# An antibody Fv against an eL8/eL30/eS12/Gadd45 domain

The starting design was an antibody Fv directed at a ribosomal protein eL8/eL30/eS12/Gadd45 domain-containing protein. Every structure and binding outcome here came from prediction, and none was measured.

Target: MLSEEIQSAVKGKNAVIGYKESVKFIKLSSPKLIVVANNIQQEKREEIEQNAKLSKSGFEIFEGTSRELGTFCGVPYPVSVLVVKG

Starting design: VH: QVQLQQSGPRLVRPSQTLSLTCAISGDSVTSDYIAWSWIRQSPSRGLEWLGRTMYFESWYNDYAVSVKSRITVNPDTSRNQFTLQLNSVTPEDTALYYCARVQLIPPTGEAIFDYWGQGTLVTVSS VL: QSALTQPASVSGSPGQSITISCTGTSSNVKLIKYVSWYQQHPDKAPKVLLYEVSKRPSGVSSRFSGSKSGNTASLTISGLQAEDQADYHCSSALNSSTLVFGGGTKLTVL

In silico complex, binder last:
């Protein structure tokens, strides 16, 4: 379910991939879903969760590290946060 | 303007450690979506990506399988540079060594080696 | 050798078109979706020629074009000129942690 939603968003160019780009998007809009890697720093996770509440966005923890999420998204770098736009 | 300046010894004896430094100007070793890589080139193997260091909320290092047991790539933020250390060298490690900036383009994941150092020919010989 | 296979050499006469191939040789490189090409003249570092299969950076001649079909990317040089004599390398990512170059192709202009 989560993995299917992520892959659909990536293939449909409906995802924002990466920590800084995702945080920027979250601050400027109300994404459908925010996904974080399971090894994200606690402080960064808490900040993202708070922004998710303010934007009334879904929030999910990917069952994998930033490296695994990067591989899952098909990018040559680790991904700690991504956004499904909606 | 990004420039990469390499330094280090050009002759290394077998079993010793090959050490090279790449100094960065016009960019930061911590820049977003940038990986700092070492590549070597020899007639027998062509261009061979060796490894990288990059900053994505923390430091990540990745190494080619062929050298993974012997290689270390370290950033140095205070000097804005990164280094290669390759342990236990043999004559097979004789090559022209390059450092390079690699731009990692989201969301496509394209990796582009857009700036290269001048190259350092390292000979491993008794 | 490399996970990306290129012909060792190609040749052509001035004015002709030539094509250099870059083929993935393992399931981990089957995404010849994000391929870049580099031109390397003797005693020089490689210089990016194409990225994202077919995009040209500013300053690269439109004589250089790229395409892909299946697991093979192609670089085409039209209107071949003497200064095109160089080595050509393709590159791609294998996964989130590994980058790779093809074996390289020496282009000779006859």
């Amino acid at each position: 379910m989560l993995s299917e939603e992520i892959q659909s968003a990536v293939k449909g160019k409906n995802a924002v991939i990466g920590y800084k780009e995702s945080v920027k998007f979250i601050k400027l809009s109300s994404p459908k879903l925010i996904v974080v890697a399971n090894n994200i720093q606690q402080e960064k996770r808490e900040e993202i969760e708070q922004n998710a509440k303010l934007s009334k966005s879904g929030f999910e923890i990917f069952e994998g590290t930033s490296r695994e999420l990067g591989t899952f998204c098909g990018v040559p770098y680790p991904v700690s946060v991504l956004v499904v736009k909606g | 303007q990004v420039q990469l300046q390499q330094s280090g010894p050009r002759l290394v004896r077998p079993s010793q450690t090959l050490s090279l430094t790449c100094a960065i100007s016009g960019d930061s070793v911590t820049s977003d979506y940038i990986a700092w890589s070492w590549i070597r080139q020899s007639p027998s193997r062509g261009l061979e990506w060796l490894g990288r260091t990059m900053y994505f909320e923390s430091w990540y290092n990745d190494y080619a399988v062929s050298v993974k047991s012997r290689i270390t790539v370290n950033p140095d933020t205070s000097r804005n540079q990164f280094t290669l250390q390759l342990n236990s060298v043999t004559p097979e490690d004789t090559a022209l060594y390059y450092c390079a900036r690699v731009q990692l383009i989201p969301p496509t994941g394209e990796a582009i080696f857009d700036y290269w150092g001048q190259g350092t020919l390292v000979t491993v010989s008794s | 050798q490399s996970a990306l296979t290129q012909p060792a050499s190609v040749s052509g006469s001035p004015g002709q078109s030539i094509t250099i191939s870059c083929t993935g040789t393992s399931s981990n490189v089957k995404l010849i979706k994000y391929v870049s090409w580099y031109q390397q003249h003797p005693d020089k570092a490689p210089k990016v020629l194409l990225y994202e299969v077919s995009k040209r950076p500013s300053g690269v001649s439109s004589r250089f074009s790229g395409s892909k079909s299946g697991n093979t990317a192609s670089l085409t040089i039209s209107g071949l000129q003497a200064e095109d004599q160089a080595d050509y390398h393709c590159s791609s990512a294998l996964n989130s942690s590994t980058l790779v170059f093809g074996g390289g192709t020496k282009l000779t202009v006859l």

The prefixes H: and L: mark the antibody's heavy and light chains, and unprefixed residues belong to the target. Numbering runs sequentially along each chain.

The Fv sat over a target loop and the neighboring helices. H:Tyr33, H:Phe56 and H:Leu104 surrounded the loop's Tyr77, while H:Met54, H:Phe56 and H:Tyr60 lay against Pro78. Salt bridges joined H:Asp32 to Lys20 and H:Asp62 to Arg67. Each mutant was compared with its parent, the best design up to that point.

## CDR-L3 and the heavy-chain loops around Tyr77

L:Ser96Met raised predicted affinity. Serine had hydrogen-bonded to Thr71 and the Arg67 backbone, whereas methionine lay along Gly74, Val75 and Pro76. Covering this nonpolar stretch may have outweighed the lost bonds. The H:Pro107 backbone also gained a hydrogen bond to Tyr77, which H:Leu104 no longer touched. This mutant became the parent.

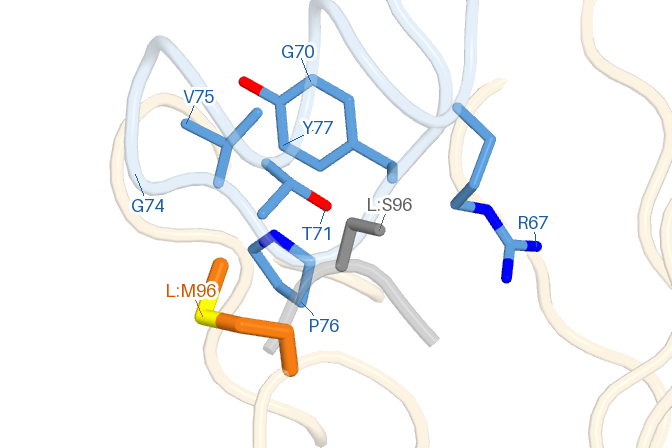
L:Ser96Met near Arg67, Thr71 and Gly74 to Pro76, with the old side chain gray, the new one orange and target residues blue. Each close-up shows one of several predicted models, with close polar atoms joined by dashes; only those that persist from model to model count as bonds in the text.

H:Arg52Trp + H:Pro107Tyr + L:Met96Trp was strongly disfavored by the calculation. In the parent, H:Arg52 had bonded to the Pro76 backbone, and the other two residues had engaged the same loop. Three bulky rings may have crowded it, but the mutant could not be placed reliably.

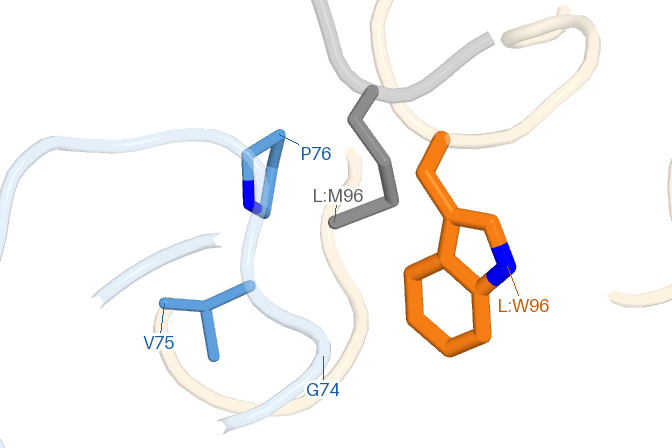
L:Met96Trp beside Gly74, Val75 and Pro76, with the mutant superimposed on the parent's pose.

Predicted affinity fell with H:Glu57Asp + H:Pro107Gly + L:Met96Ser, and the Fv sat differently. H:Glu57 had reached Tyr19 and Ser80, but the shorter aspartate held no lasting contact. H:Gly107 bonded to the Phe72 backbone, and L:Ser96 met Arg67 and Thr71 instead of the loop. The loss could not be assigned to one substitution.

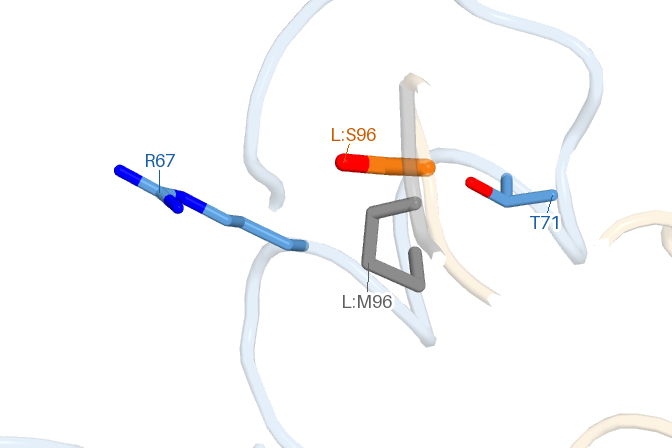
L:Met96Ser near Arg67 and Thr71, with the parent superimposed on the new pose.

## CDR-H1 and CDR-H2 between Lys20 and Pro78

With H:Tyr33Glu + H:Phe56Gln + H:Gly109Leu, predicted affinity fell sharply, and no dependable binding mode emerged. The mutant lacked two rings that had flanked Tyr77, and its new glutamate might have repelled Glu21, formerly a hydrogen-bond partner of H:Tyr33. H:Gly109 had only grazed the loop.

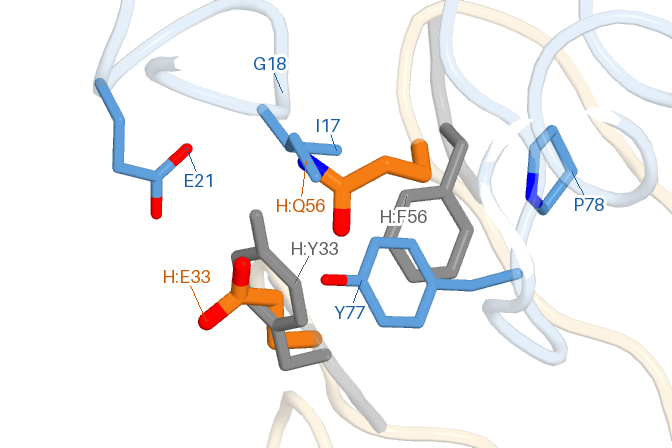
H:Tyr33Glu + H:Phe56Gln near Glu21, Tyr77 and Pro78, overlaid on the parent's pose.

The calculation strongly disfavored H:Phe56Ala and left its placement uncertain. Phenylalanine had covered Tyr77 and Pro78, and alanine's methyl group was probably too small to replace that nonpolar surface.

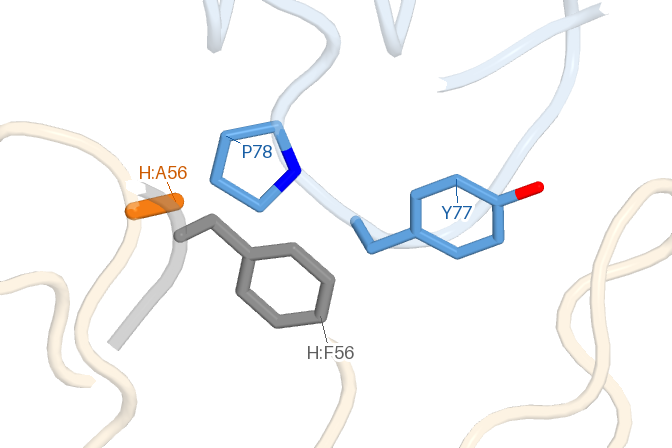
H:Phe56Ala beside Tyr77 and Pro78.

H:Asp32Tyr + H:Ser58Gln + L:Met96Tyr lowered predicted affinity. H:Tyr32 still touched Lys20 but could not form the salt bridge, and H:Gln58 merely brushed Asn39. L:Tyr96 kept methionine's loop contacts and added Thr71. The lost charge pair was a possible cause, though it was not tested alone.

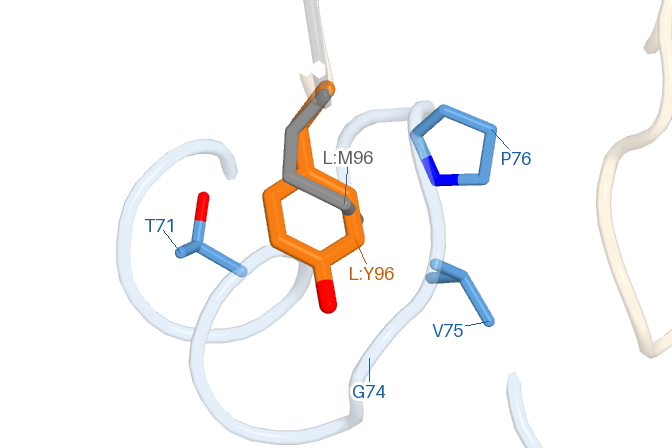
L:Met96Tyr with Thr71, Gly74, Val75 and Pro76.

## Both chains around Gly74 to Pro78

H:Phe56Leu + L:Lys30Arg + L:Met96Ser raised predicted affinity greatly. Leucine preserved the contacts with Tyr77 and Pro78. Where L:Lys30 had had no stable partner, arginine rested on Gly74 and bonded to its backbone. The restored serine touched Gly70 and formed hydrogen bonds with Thr71 and the backbones of Arg67 and Tyr77. H:Leu104 returned to Tyr77 and the H:Asn61 backbone bonded to Arg67, although H:Pro107 lost its bond.

Methionine had beaten serine as a single substitution, so serine's value may have depended on its neighbors, or the other substitutions may have supplied the gain. All three were carried forward.

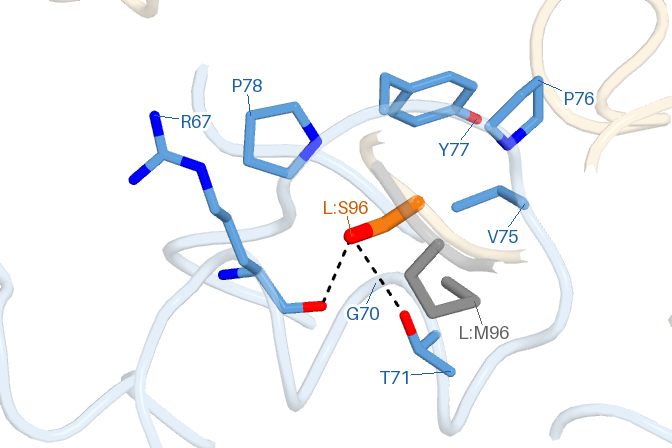
L:Met96Ser among Arg67, Gly70, Thr71 and Tyr77, with the parent overlaid on the new pose.

H:Glu57Asp + H:Pro106Asn + L:Ser96Gly was heavily disfavored by the calculation. Aspartate kept Tyr19 and Ser80 this time, and H:Asn106 replaced proline's packing on Tyr77 with hydrogen bonds to Tyr77 and the Ile17 backbone. Glycine retained serine's backbone bonds but lost those of the hydroxyl, and L:Arg30 left Gly74. The new polar contacts apparently did not compensate.

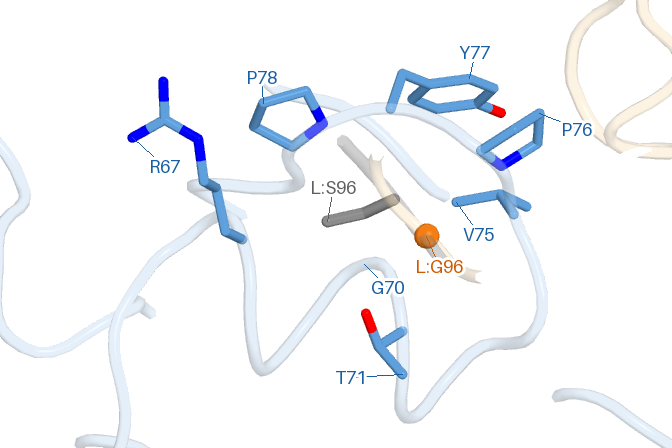
L:Ser96Gly near Arg67, Gly70, Thr71 and Tyr77.

H:Leu104Tyr left predicted affinity about level. Both side chains lay against Pro76 and Tyr77, which suggested that the ring added little, while contacts elsewhere were both gained and lost. The parent kept leucine.

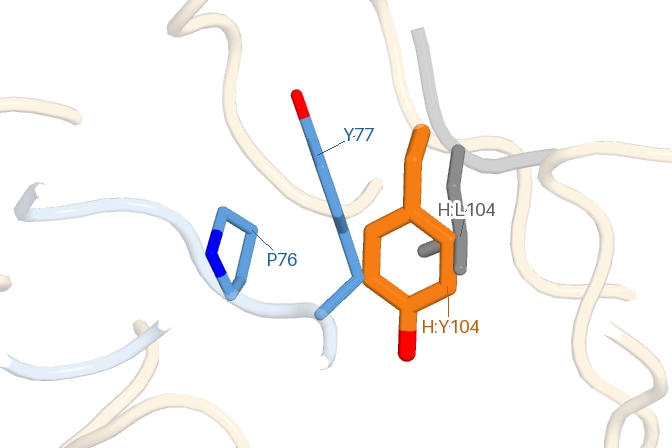
H:Leu104Tyr against Pro76 and Tyr77.

Predicted affinity dropped steeply with H:Leu56Trp, and the model found no trustworthy arrangement. Since phenylalanine and leucine had fitted against Tyr77 and Pro78 while alanine had fared badly, this site seemed to need hydrophobic bulk within a size limit.

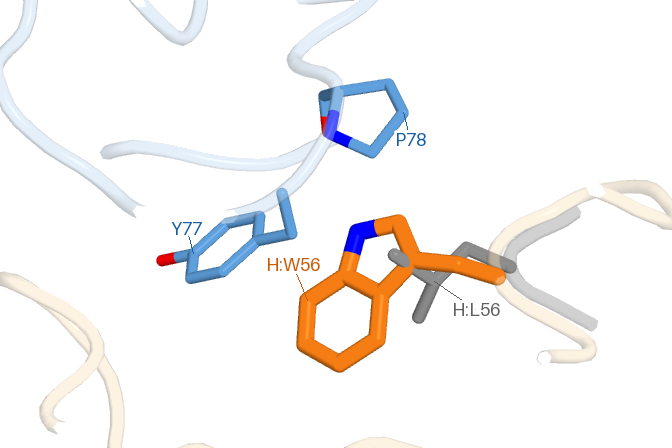
H:Leu56Trp beside Tyr77 and Pro78.

## CDR-H1 and CDR-H3 near Glu21 and Tyr77

The calculation favored H:Tyr33Ile + H:Pro107Gly + H:Glu110Ser. Isoleucine stayed on Tyr77 but gave up Glu21, which H:Pro106 now touched. The H:Gly107 backbone bonded to Tyr77, perhaps helped by glycine's flexibility, while H:Ser110, like the glutamate before it, only skimmed Pro76. The gain came despite losing the Lys20 salt bridge and the bond from L:Arg30 to Gly74. The three substitutions, whose effects could not be separated, defined the new parent.

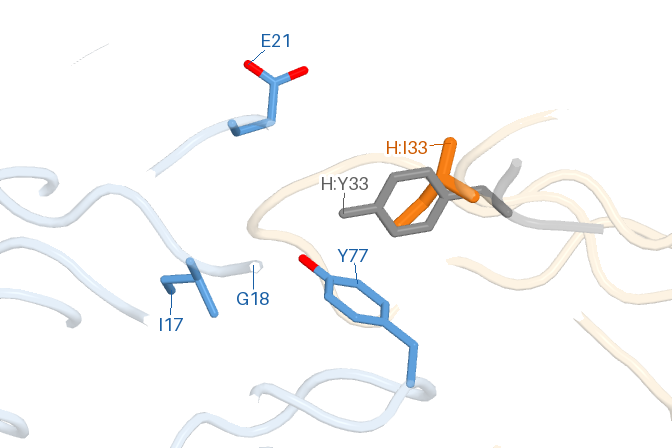
H:Tyr33Ile with Ile17, Gly18, Glu21 and Tyr77.

## CDR-L3 and the Ser66 to Thr71 helix

H:Gly107Arg + L:Asn95His + L:Ser96Pro brought a large fall in predicted affinity. H:Arg107 touched Lys13 instead of bonding to Tyr77, and L:His95 lost asparagine's contact with Thr71. Proline, which has neither a hydroxyl nor a backbone NH, still touched Thr71 but made none of serine's hydrogen bonds, a likely part of the cost.

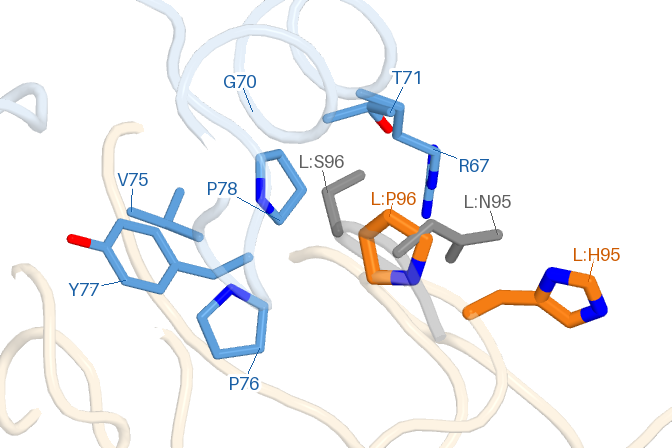
L:Asn95His + L:Ser96Pro near Arg67, Thr71 and Tyr77.

H:Ile33Val + H:Tyr60Trp + L:Ser96Asp was strongly disfavored by the calculation. Valine remained on Tyr77, and tryptophan kept Arg67 and Pro78 but lost tyrosine's hydrogen bond to Ser66. L:Asp96 gained a salt bridge with Arg67 while losing the bond to its backbone and much of serine's close packing. The added charge pair seemed unable to offset these losses.

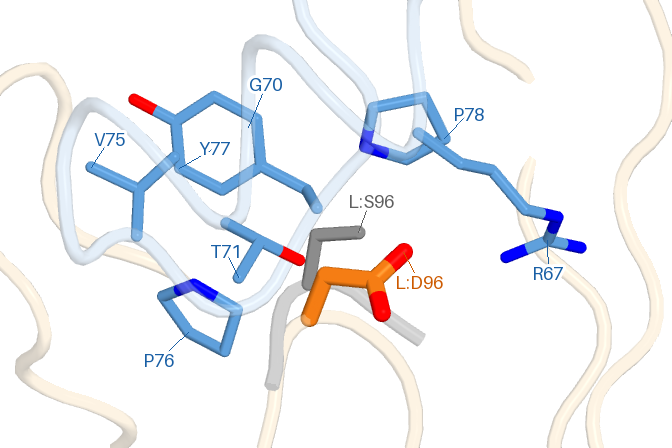
L:Ser96Asp among Arg67, Gly70, Thr71 and Tyr77.

## The heavy chain along Gly74 to Tyr77

For H:Ile33Tyr + H:Leu56Ala + H:Glu57Asp, predicted affinity fell far below the parent's, and the Fv changed position. H:Tyr33 met Val10 and Gly74 rather than Tyr77, and H:Ala56 lay on Pro76 and Tyr77 rather than Pro78. H:Asp57 lost glutamate's hold on Tyr19, Lys44 and Ser80. Shortening two adjacent side chains may have loosened CDR-H2.

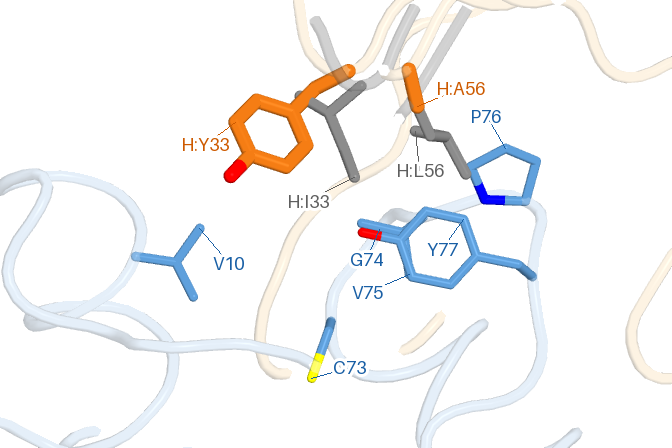
H:Ile33Tyr + H:Leu56Ala near Val10, Gly74, Pro76 and Tyr77, with the parent superimposed on the new pose.

H:Gly109Ile lowered predicted affinity. Glycine had hardly touched the loop, whereas isoleucine pressed against Gly74 and Val75. Elsewhere, H:Asp32 came close to the similarly charged Glu21. These contacts did not clearly explain the fall, though a branched residue may have restricted CDR-H3.

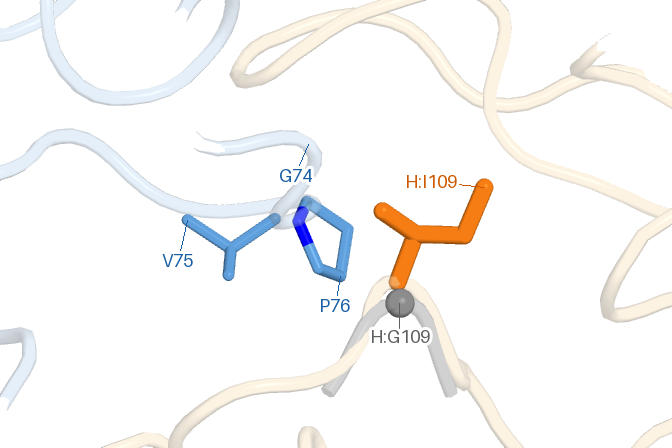
H:Gly109Ile beside Gly74, Val75 and Pro76.

## The whole interface

The best design differed from the start by H:Tyr33Ile + H:Phe56Leu + H:Pro107Gly + H:Glu110Ser + L:Lys30Arg. Its predicted affinity was far higher, and its interface was modelled with confidence.

Final design: VH: QVQLQQSGPRLVRPSQTLSLTCAISGDSVTSDIIAWSWIRQSPSRGLEWLGRTMYLESWYNDYAVSVKSRITVNPDTSRNQFTLQLNSVTPEDTALYYCARVQLIPGTGSAIFDYWGQGTLVTVSS VL: QSALTQPASVSGSPGQSITISCTGTSSNVRLIKYVSWYQQHPDKAPKVLLYEVSKRPSGVSSRFSGSKSGNTASLTISGLQAEDQADYHCSSALNSSTLVFGGGTKLTVL

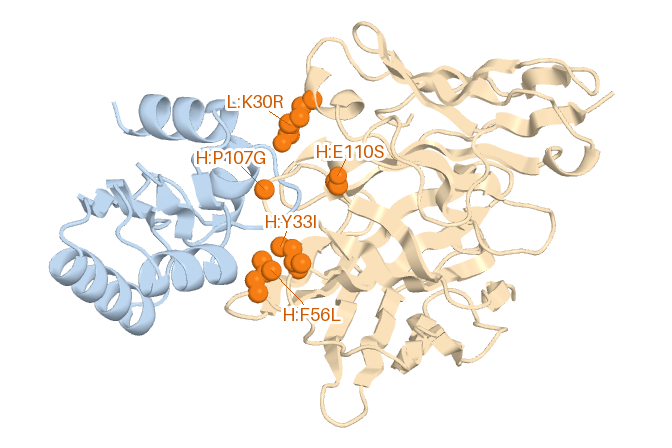
The final complex, with the target pale blue, the binder pale orange and side chains that differ from the start as orange spheres.

The predictions favored nonpolar side chains around Pro76, Tyr77 and Pro78, supplied by H:Ile33, H:Met54, H:Leu56 and H:Leu104. Size mattered most clearly at H:56, which accepted leucine or phenylalanine, while H:104 tolerated leucine or tyrosine. In CDR-H3, glycine was preferred to isoleucine at H:109 and belonged to a favored combination at H:107.

Polar contacts framed this core. The small hydroxyl-bearing L:Ser96 linked Arg67, Thr71 and Tyr77, although methionine was favored there in the starting background. H:Tyr60 bonded to Ser66, H:Glu57 reached Ser80, H:Asp62 paired with Arg67, and H:Arg52 and L:Arg30 bonded to the target's backbone.

The predictions argued most directly against alanine or tryptophan at H:56 and isoleucine at H:109. Aspartate at H:57 and glycine, proline, aspartate or aromatic residues at L:96 also looked worth avoiding, though they were disfavored only in combination with other substitutions.